Swapping side chains in an antibody against a Thalassobaculum carrier domain-containing protein

The target, whose residues carry no prefix: MSAERFETVCAVVAETLDVDRAEIDADTCSATLPLWDSLAHLMIINAVEKRFDIVLPRRDAYTVRNVGELAGLVDRQLATGA

The starting antibody Fv, with heavy (H:) and light (L:) chains each numbered sequentially: VH: EVQLVESGGGLVQPGGSLRLSCAASGFTFNDYPMSWVRQAPGKGLEWVSLIGENGAITYYADSVKGRFTISRDNSKNTLYLQMNSLRAEDTAVYYCARGTVGPPGLELDVWGQGTLVTVSS VL: DIQMTQSPSSLSASVGDRVTITCQASQDDDGFLNWYQQKPGKAPKLLIYDTTNLETGVPSRFSGSGSGTDFTFTISSLQPEDIATYYCQQLDVDTITFGQGTKVEIK

This is the structural model for those sequences.
Amino acid sequence: MSAERFETVCAVVAETLDVDRAEIDADTCSATLPLWDSLAHLMIINAVEKRFDIVLPRRDAYTVRNVGELAGLVDRQLATGA
Amino acid sequence: EVQLVESGGGLVQPGGSLRLSCAASGFTFNDYPMSWVRQAPGKGLEWVSLIGENGAITYYADSVKGRFTISRDNSKNTLYLQMNSLRAEDTAVYYCARGTVGPPGLELDVWGQGTLVTVSS
Amino acid sequence: DIQMTQSPSSLSASVGDRVTITCQASQDDDGFLNWYQQKPGKAPKLLIYDTTNLETGVPSRFSGSGSGTDFTFTISSLQPEDIATYYCQQLDVDTITFGQGTKVEIK
Repeated sequence: MSAERFETVCAVVAETLDVDRAEIDADTCSATLPLWDSLAHLMIINAVEKRFDIVLPRRDAYTVRNVGELAGLVDRQLATGA
Repeated sequence: EVQLVESGGGLVQPGGSLRLSCAASGFTFNDYPMSWVRQAPGKGLEWVSLIGENGAITYYADSVKGRFTISRDNSKNTLYLQMNSLRAEDTAVYYCARGTVGPPGLELDVWGQGTLVTVSS
Repeated sequence: DIQMTQSPSSLSASVGDRVTITCQASQDDDGFLNWYQQKPGKAPKLLIYDTTNLETGVPSRFSGSGSGTDFTFTISSLQPEDIATYYCQQLDVDTITFGQGTKVEIK
């Protein structure tokens, strides 16, 4: 997974939540950032799909536990969708 | 005991406004997304609106967008639905419902008794 | 938007009968499907979440199955207290969508 792809995922999350990019790292999740609630999760998935022009497997997308896992899922989807 | 109690229903003229409240007790209200679901007399369930745990993010069915506003006051353990520009087709029992915690967290596991809204001239 | 179609819209069965209700989604989006029971004059109650999982306190005669666009709800041995309307519901990224309901009555 490229640093550029990871950075893009973090930027999308920060933009969607309207928070500083500095608040987002691989371990960021609903427990560490209260703005990341159940509906924010759905909005983040939608925003990531639009940014990368992909469709994530919904069960996997809904169950990711942090930004790192989300980025991993994006990377796997881009690799298989080539 | 986990409870949701709706109030604020009543008779209103078309074009009018009404505000529904849902009082929550017996659980940590801030941990749960919340929803309004309605049921017209003799009809099935229709989802109306969702609100996230912190209240910042909301979503609406197309039939109510621009007319209804969901909100919550976590300090008062209360969910609200402001209904404006009411129409006859908005006549229904309105249920308050709690989503579950966890992925996806939006199955509705606790429901109130409902409050009747009648929109009639 | 996903549309959910239940079959049948109503049925009558005897106590002890196996009852089967189907729910068909208009498209497969790898979503989550839930089942609710609504007894006459009462609020709905969640019975089954994510296709197969029984909510706490739900009797084992209730079960769910299915995948893709086709889902099934089964009451293995119908009891008098199971008179209700049953709804399937799917979470879509855009909406929560209920089926139109299936009314179950005792003969």

All structures and binding effects here are computed rather than measured, so they may be mistaken.

In CDR-H2, H:I57 rests on L39, A40 and M43, and in CDR-L1 the backbone of L:G31 hydrogen-bonds to R59. What does H:I57→L/L:G31→E do? Predicted binding is improved, and this becomes the running best. Leucine covers the same hydrophobic residues, L:E31 makes no lasting contact, and L:D92 gains a salt bridge to R58. That bridge may help, but neither swap can be credited alone.

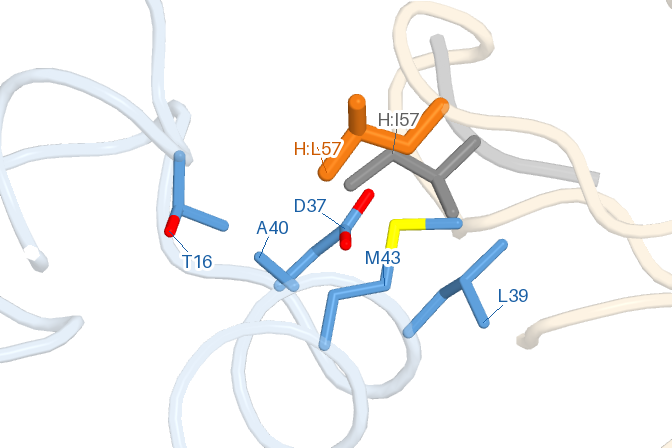
H:I57→L beside L39, A40 and M43, with the old side chain gray, the new one orange and target residues blue. Throughout, dashed lines are the polar contacts of just the one model drawn; a bond that most other predictions lack is treated as absent in the text.

H:L57 now lies on that patch, while L:D30 leans on R58. How does H:L57→I/L:D30→N fare? Predicted binding is reduced. Both replacements keep the same partners, but the bridge from L:D92 to R58 disappears. Removing a negative charge beside arginine may be the cost, or leucine may simply fit better.

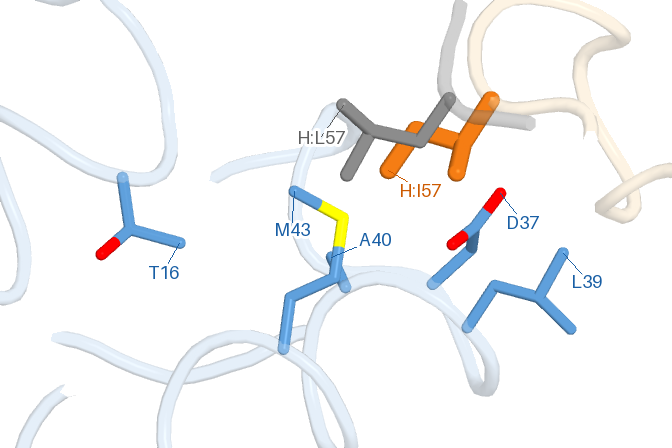
H:L57→I beside L39, A40 and M43.

In CDR-H2, H:E53 hydrogen-bonds to the side chain and backbone of S38 and, through its own backbone, to D37. H:N54 bonds to D37 and the P34 backbone. What follows from H:E53→S/H:N54→V? Predicted binding is sharply reduced. Serine bonds to D37 but misses S38, and valine only rests on L35. Dismantling much of this polar network probably explains the drop.

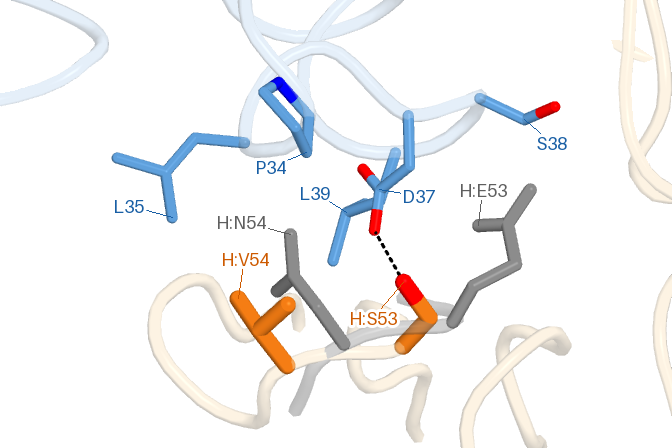
H:E53→S/H:N54→V near P34, L35, D37 and S38.

Next to H:N54 and its bonds to P34 and D37, H:A56 grazes L35. What about H:N54→L/H:A56→Y? The pair reduces predicted binding. Tyrosine packs against L35 and bonds to the L17 backbone, but leucine hardly meets the target. The new contacts apparently cannot replace asparagine's hydrogen bonds.

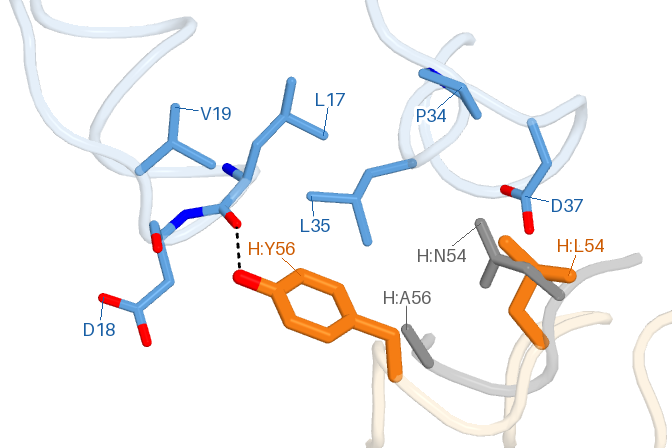
H:N54→L/H:A56→Y near L17, P34, L35 and D37.

H:E53 holds S38 while lying close to the like-charged D37, and H:P103 in CDR-H3 touches T63. Where does H:E53→R/H:P103→G lead? Predicted binding is greatly reduced. Arginine forms a salt bridge with D37, but the pose shifts, the S38 bonds vanish and H:N54 loses its bond to P34. Glycine only brushes Y62. The bonding network seems to matter more than pairing charges.

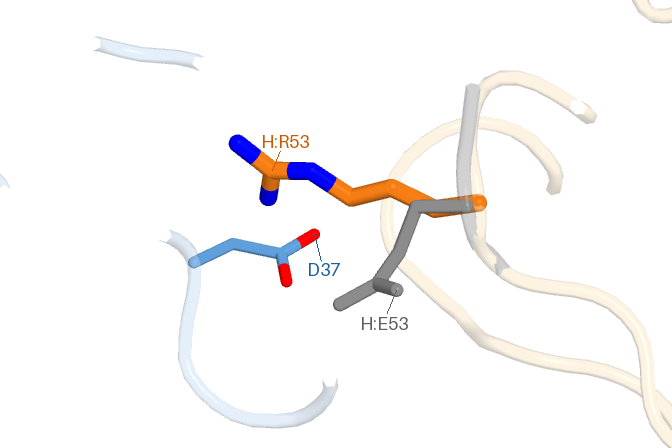
H:E53→R beside D37, with the old binder laid onto the new pose.

H:L106 in CDR-H3 skims S38 and L42, and L:V93 in CDR-L3 contacts L42, I45, N46 and R58. What happens with H:L106→F/L:V93→I? Predicted binding is essentially unchanged, so the running best stands. Phenylalanine packs against S38, L39 and L42, isoleucine trades L42 for Y62, and L:D30 bridges to R59 while nearing the like-charged D60. Gains and costs may cancel.

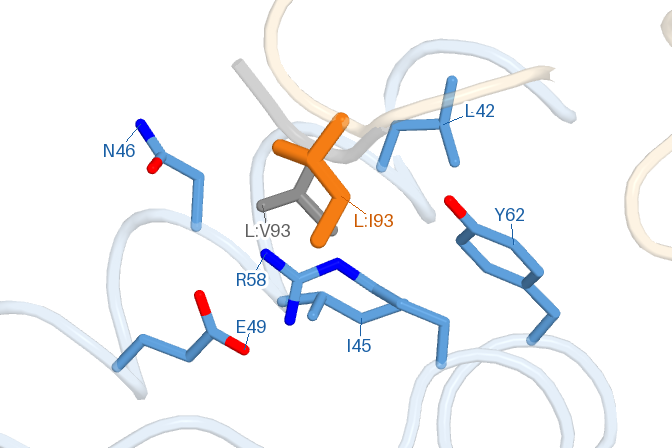
L:V93→I among L42, I45, N46, R58 and Y62.

H:T58 in CDR-H2 only brushes L39 and M43, as H:V101 in CDR-H3 does S38. What comes of H:T58→A/H:V101→I? Predicted binding is improved, and both swaps are carried forward. Alanine stays peripheral, while isoleucine reaches S38, L39 and L42, and H:N54 adds a bond to the L35 backbone. Better filling of the hydrophobic surface is a plausible cause, though the swaps are not separated.

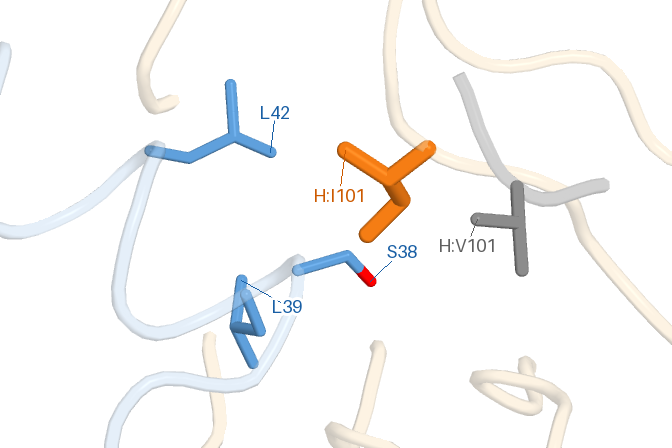
H:V101→I beside S38, L39 and L42, with the old binder laid onto the new pose.

H:E53 still bonds to D37 and S38, and L:F32 in CDR-L1 lies against R58, R59 and Y62. What is the effect of H:E53→G/L:F32→L? Predicted binding is heavily reduced. No reliable pose emerges, so the new contacts are unknown. Losing a polar anchor and an aromatic ring together may leave too little to orient the antibody.

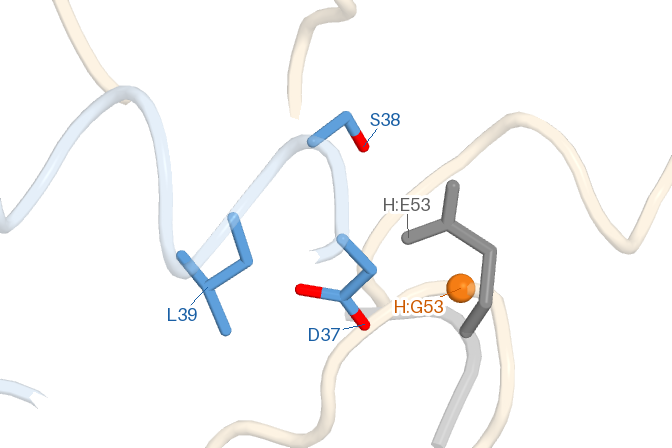
H:E53→G near D37, S38 and L39.

H:A58 sits at the fringe of L39 and M43, and H:P103 rests on Y62 and T63. How does H:A58→T/H:P103→F compare? Predicted binding is reduced. Threonine stays marginal, phenylalanine packs only on Y62, and L:F32 loses that tyrosine. The larger ring may sit poorly in this loop, although restoring threonine could also contribute.

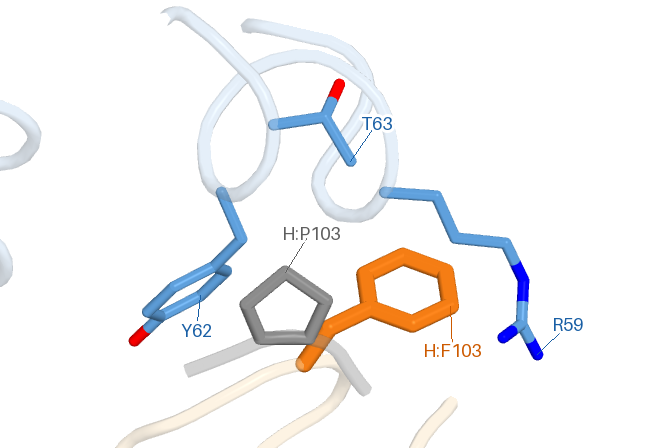
H:P103→F near R59, Y62 and T63.

Beside H:P103, with its contacts to Y62 and T63, H:P104 grazes R59 and Y62. What does H:P103→F/H:P104→G bring? This time predicted binding is improved, giving a new running best. Phenylalanine spreads over R58, R59 and Y62, while glycine has no stable contact. L:F32 again loses Y62, and L:D50 loses its bridge to R59. Glycine may free the loop to seat the ring, but keeping H:A58 also distinguishes this round from the previous one.

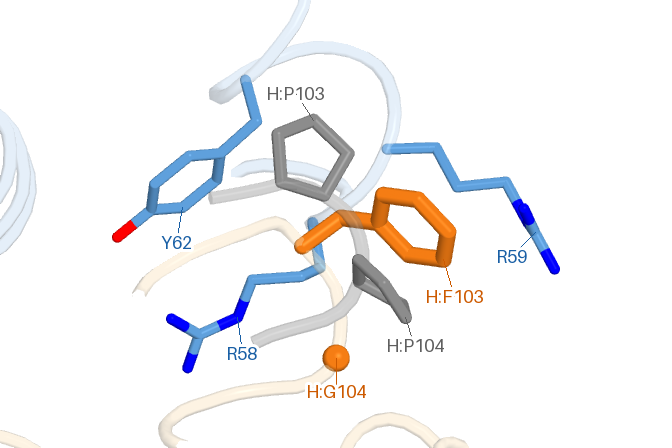
H:P103→F/H:P104→G near R58, R59 and Y62, with the old binder laid onto the new pose.

H:A58 remains at the edge, whereas its neighbor H:Y59 covers L39, L42 and M43 and hydrogen-bonds to N46. What of H:A58→E/H:Y59→L? Predicted binding is about unchanged, and the pair is not kept. Glutamate skims L39, and leucine retains L39 and M43 but loses L42 and N46. H:L57 picks up L39, so the remaining hydrophobic cover may be enough.

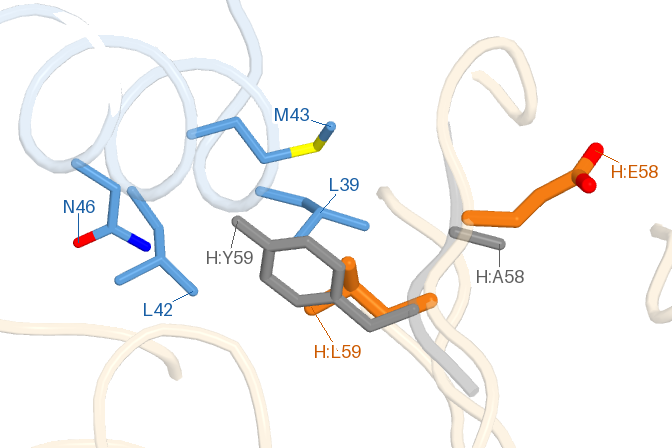
H:A58→E/H:Y59→L near L39, L42, M43 and N46.

H:L57 contacts A40 and M43, and L:V93 packs on N46 and bonds to it through its backbone. How does H:L57→P/L:V93→D turn out? Predicted binding is strongly reduced. Aspartate keeps the backbone bond and bridges to K50, but proline makes only glancing contacts, the pose moves and H:N54 loses its L35 bond. Proline may distort CDR-H2, or the charge may pull the antibody out of place.

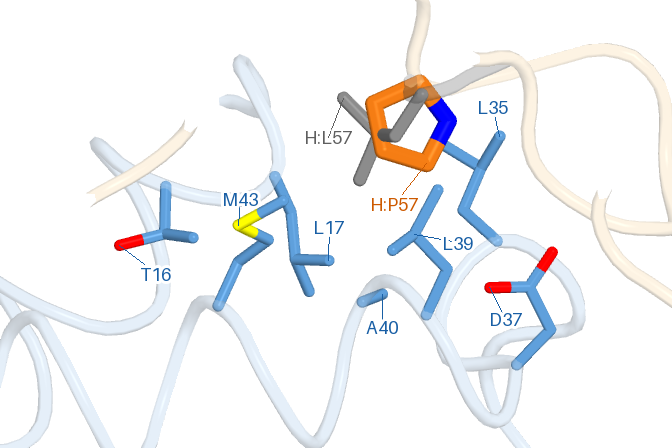
H:L57→P near L35, D37, L39, A40 and M43.

With H:L57 on A40 and M43, and L:D94 in CDR-L3 just brushing N46, what does H:L57→W/L:D94→S change? It leaves predicted binding roughly unchanged and is set aside. Tryptophan extends to L17, L35 and L39 and bonds to the L35 backbone, while serine stays marginal. There is evidently room for a large ring, but the contacts do not explain the lack of gain.

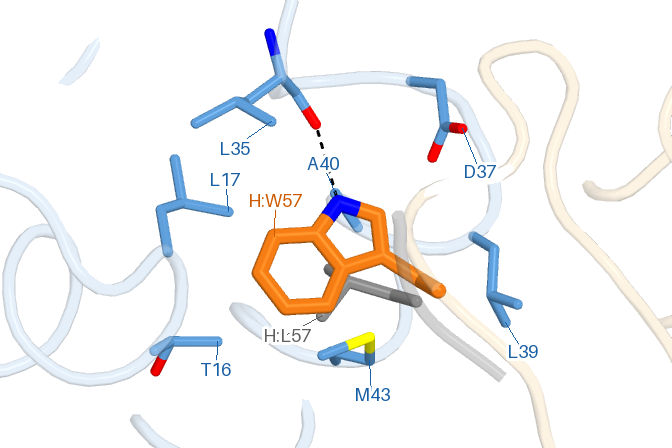
H:L57→W among L17, L35, L39, A40 and M43.

L:F32 lies against R58 and R59, and L:L91 in CDR-L3 against L42. What results from L:F32→R/L:L91→Y? Predicted binding is reduced by a wide margin. The new arginine sits close to R58, tyrosine still meets L42, and H:L57 and L:V93 lose packing on M43 and N46. Charge repulsion is a likely cause, perhaps compounded by tyrosine's bulk.

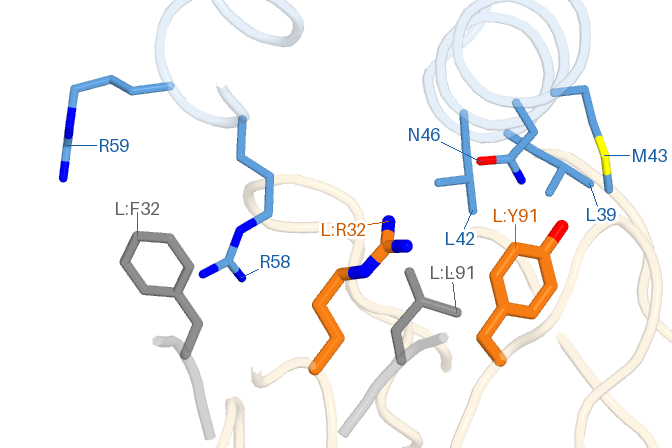
L:F32→R/L:L91→Y near L42, R58 and R59.

H:E53 bonds to D37 and S38, and H:I101 covers S38, L39 and L42. What does H:E53→D/H:I101→L give? Predicted binding is steeply reduced. Aspartate stays by D37 without reaching S38, leucine keeps only S38, and the pose shifts. Even chemically similar residues seem to lack the needed length or branching, though their shares of the loss are unknown.

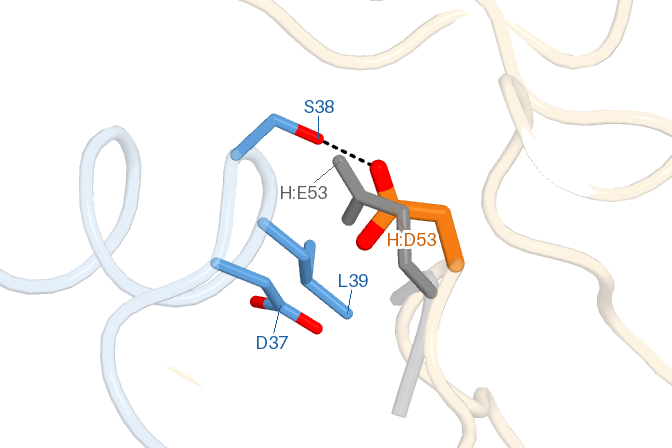
H:E53→D near D37, S38 and L39.

H:G52 in CDR-H2 lies just off D37 and L39, while L:V93 packs on and bonds to N46. What happens after H:G52→A/L:V93→S? Predicted binding is much reduced. Serine keeps only the backbone bond. Alanine presses on L39, and H:E53 and H:N54 lose bonds to D37 and P34, respectively. Even a methyl group may crowd this loop, and valine's lost packing may add to the cost.

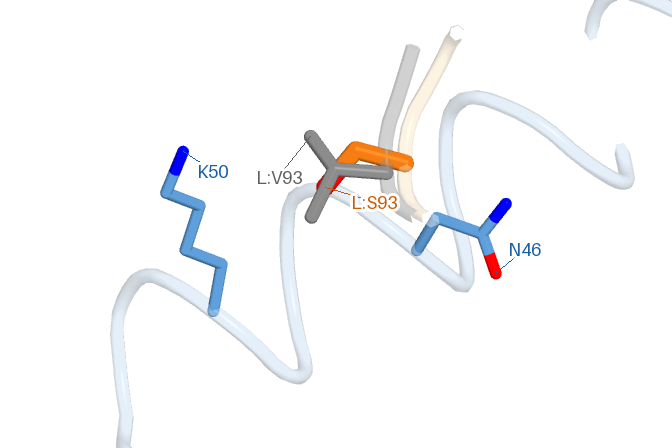
L:V93→S beside N46 and K50, with the old binder laid onto the new pose.

H:G52 skirts D37 and L39, next to H:E53 and its bonds to D37 and S38. How does H:G52→T/H:E53→R do? Predicted binding is severely reduced, and no dependable pose is found. Crowding and loss of the S38 bonds would fit earlier rounds, but there are no contacts to confirm this.

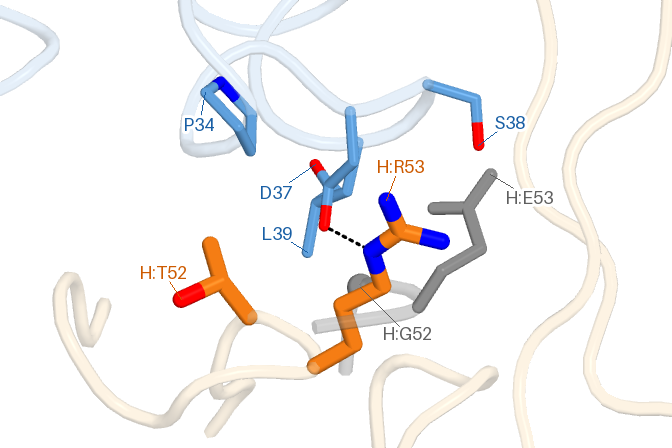
H:G52→T/H:E53→R near P34, D37, S38 and L39.

H:N54 bonds to D37 and the backbones of P34 and L35, while H:F103 covers R58, R59 and Y62. Where does H:N54→E/H:F103→E leave things? Predicted binding is drastically reduced. H:E54 stays on D37 but keeps only its backbone bond, H:E103 hardly reaches R58, and L:D30 loses its bridge to R58. Glutamate's side chain cannot donate asparagine's hydrogen bonds, and probably cannot replace the ring's broad contact.

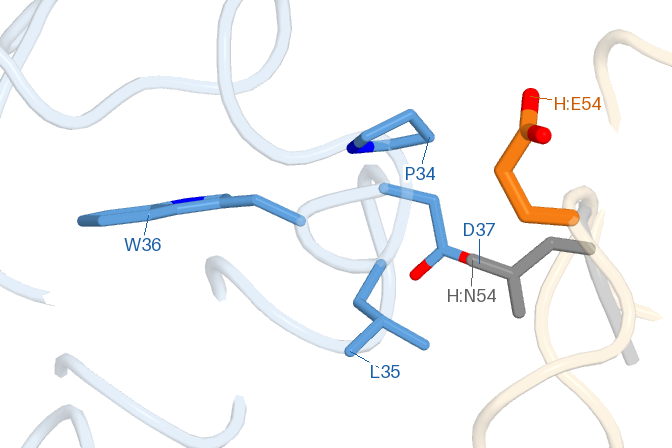
H:N54→E near P34, L35, W36 and D37.

The overall best is the design from round ten, carrying H:I57→L/H:T58→A/H:V101→I/H:P103→F/H:P104→G/L:G31→E. Its predicted binding is greatly improved over the start, and its interface is modelled with confidence.

Its sequence: VH: EVQLVESGGGLVQPGGSLRLSCAASGFTFNDYPMSWVRQAPGKGLEWVSLIGENGALAYYADSVKGRFTISRDNSKNTLYLQMNSLRAEDTAVYYCARGTIGFGGLELDVWGQGTLVTVSS VL: DIQMTQSPSSLSASVGDRVTITCQASQDDDEFLNWYQQKPGKAPKLLIYDTTNLETGVPSRFSGSGSGTDFTFTISSLQPEDIATYYCQQLDVDTITFGQGTKVEIK

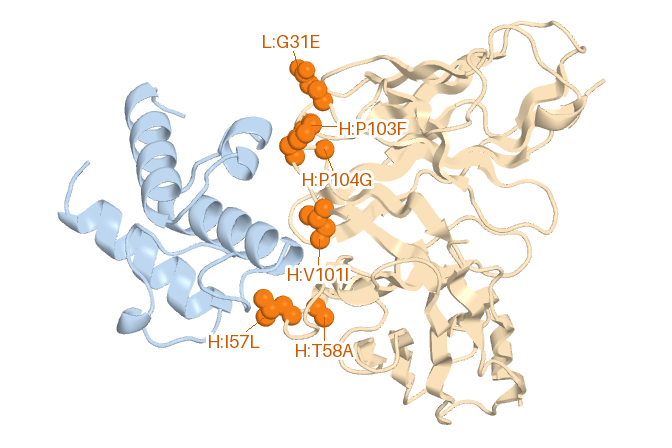
The whole final complex, with the target pale blue, the binder pale orange and side chains that differ from the start as orange spheres.

The predictions favor a precise polar grip on the stretch from P34 to S38, where a loop enters a helix: glutamate at H:53 to reach S38, asparagine at H:54 to bond to the loop, and glycine at H:52 to leave room. Every round that altered one of these reduced predicted binding, though always with a second swap present.

On the helical face of L39, A40, L42 and M43, they favor hydrophobic cover from H:L50, H:L57, H:Y59, H:I101 and L:L91, with L:V93 against N46. Pairs placing tryptophan at H:57 or leucine at H:59 are tolerated without gain. Around R58, R59 and Y62, they favor the rings of L:F32 and H:F103, the latter alongside H:G104, and an acid at L:30.

They argue against positive charge beside R58, proline at H:57, a small polar or acidic residue at L:93, and giving up the hydrogen bonds to S38 for a salt bridge with D37.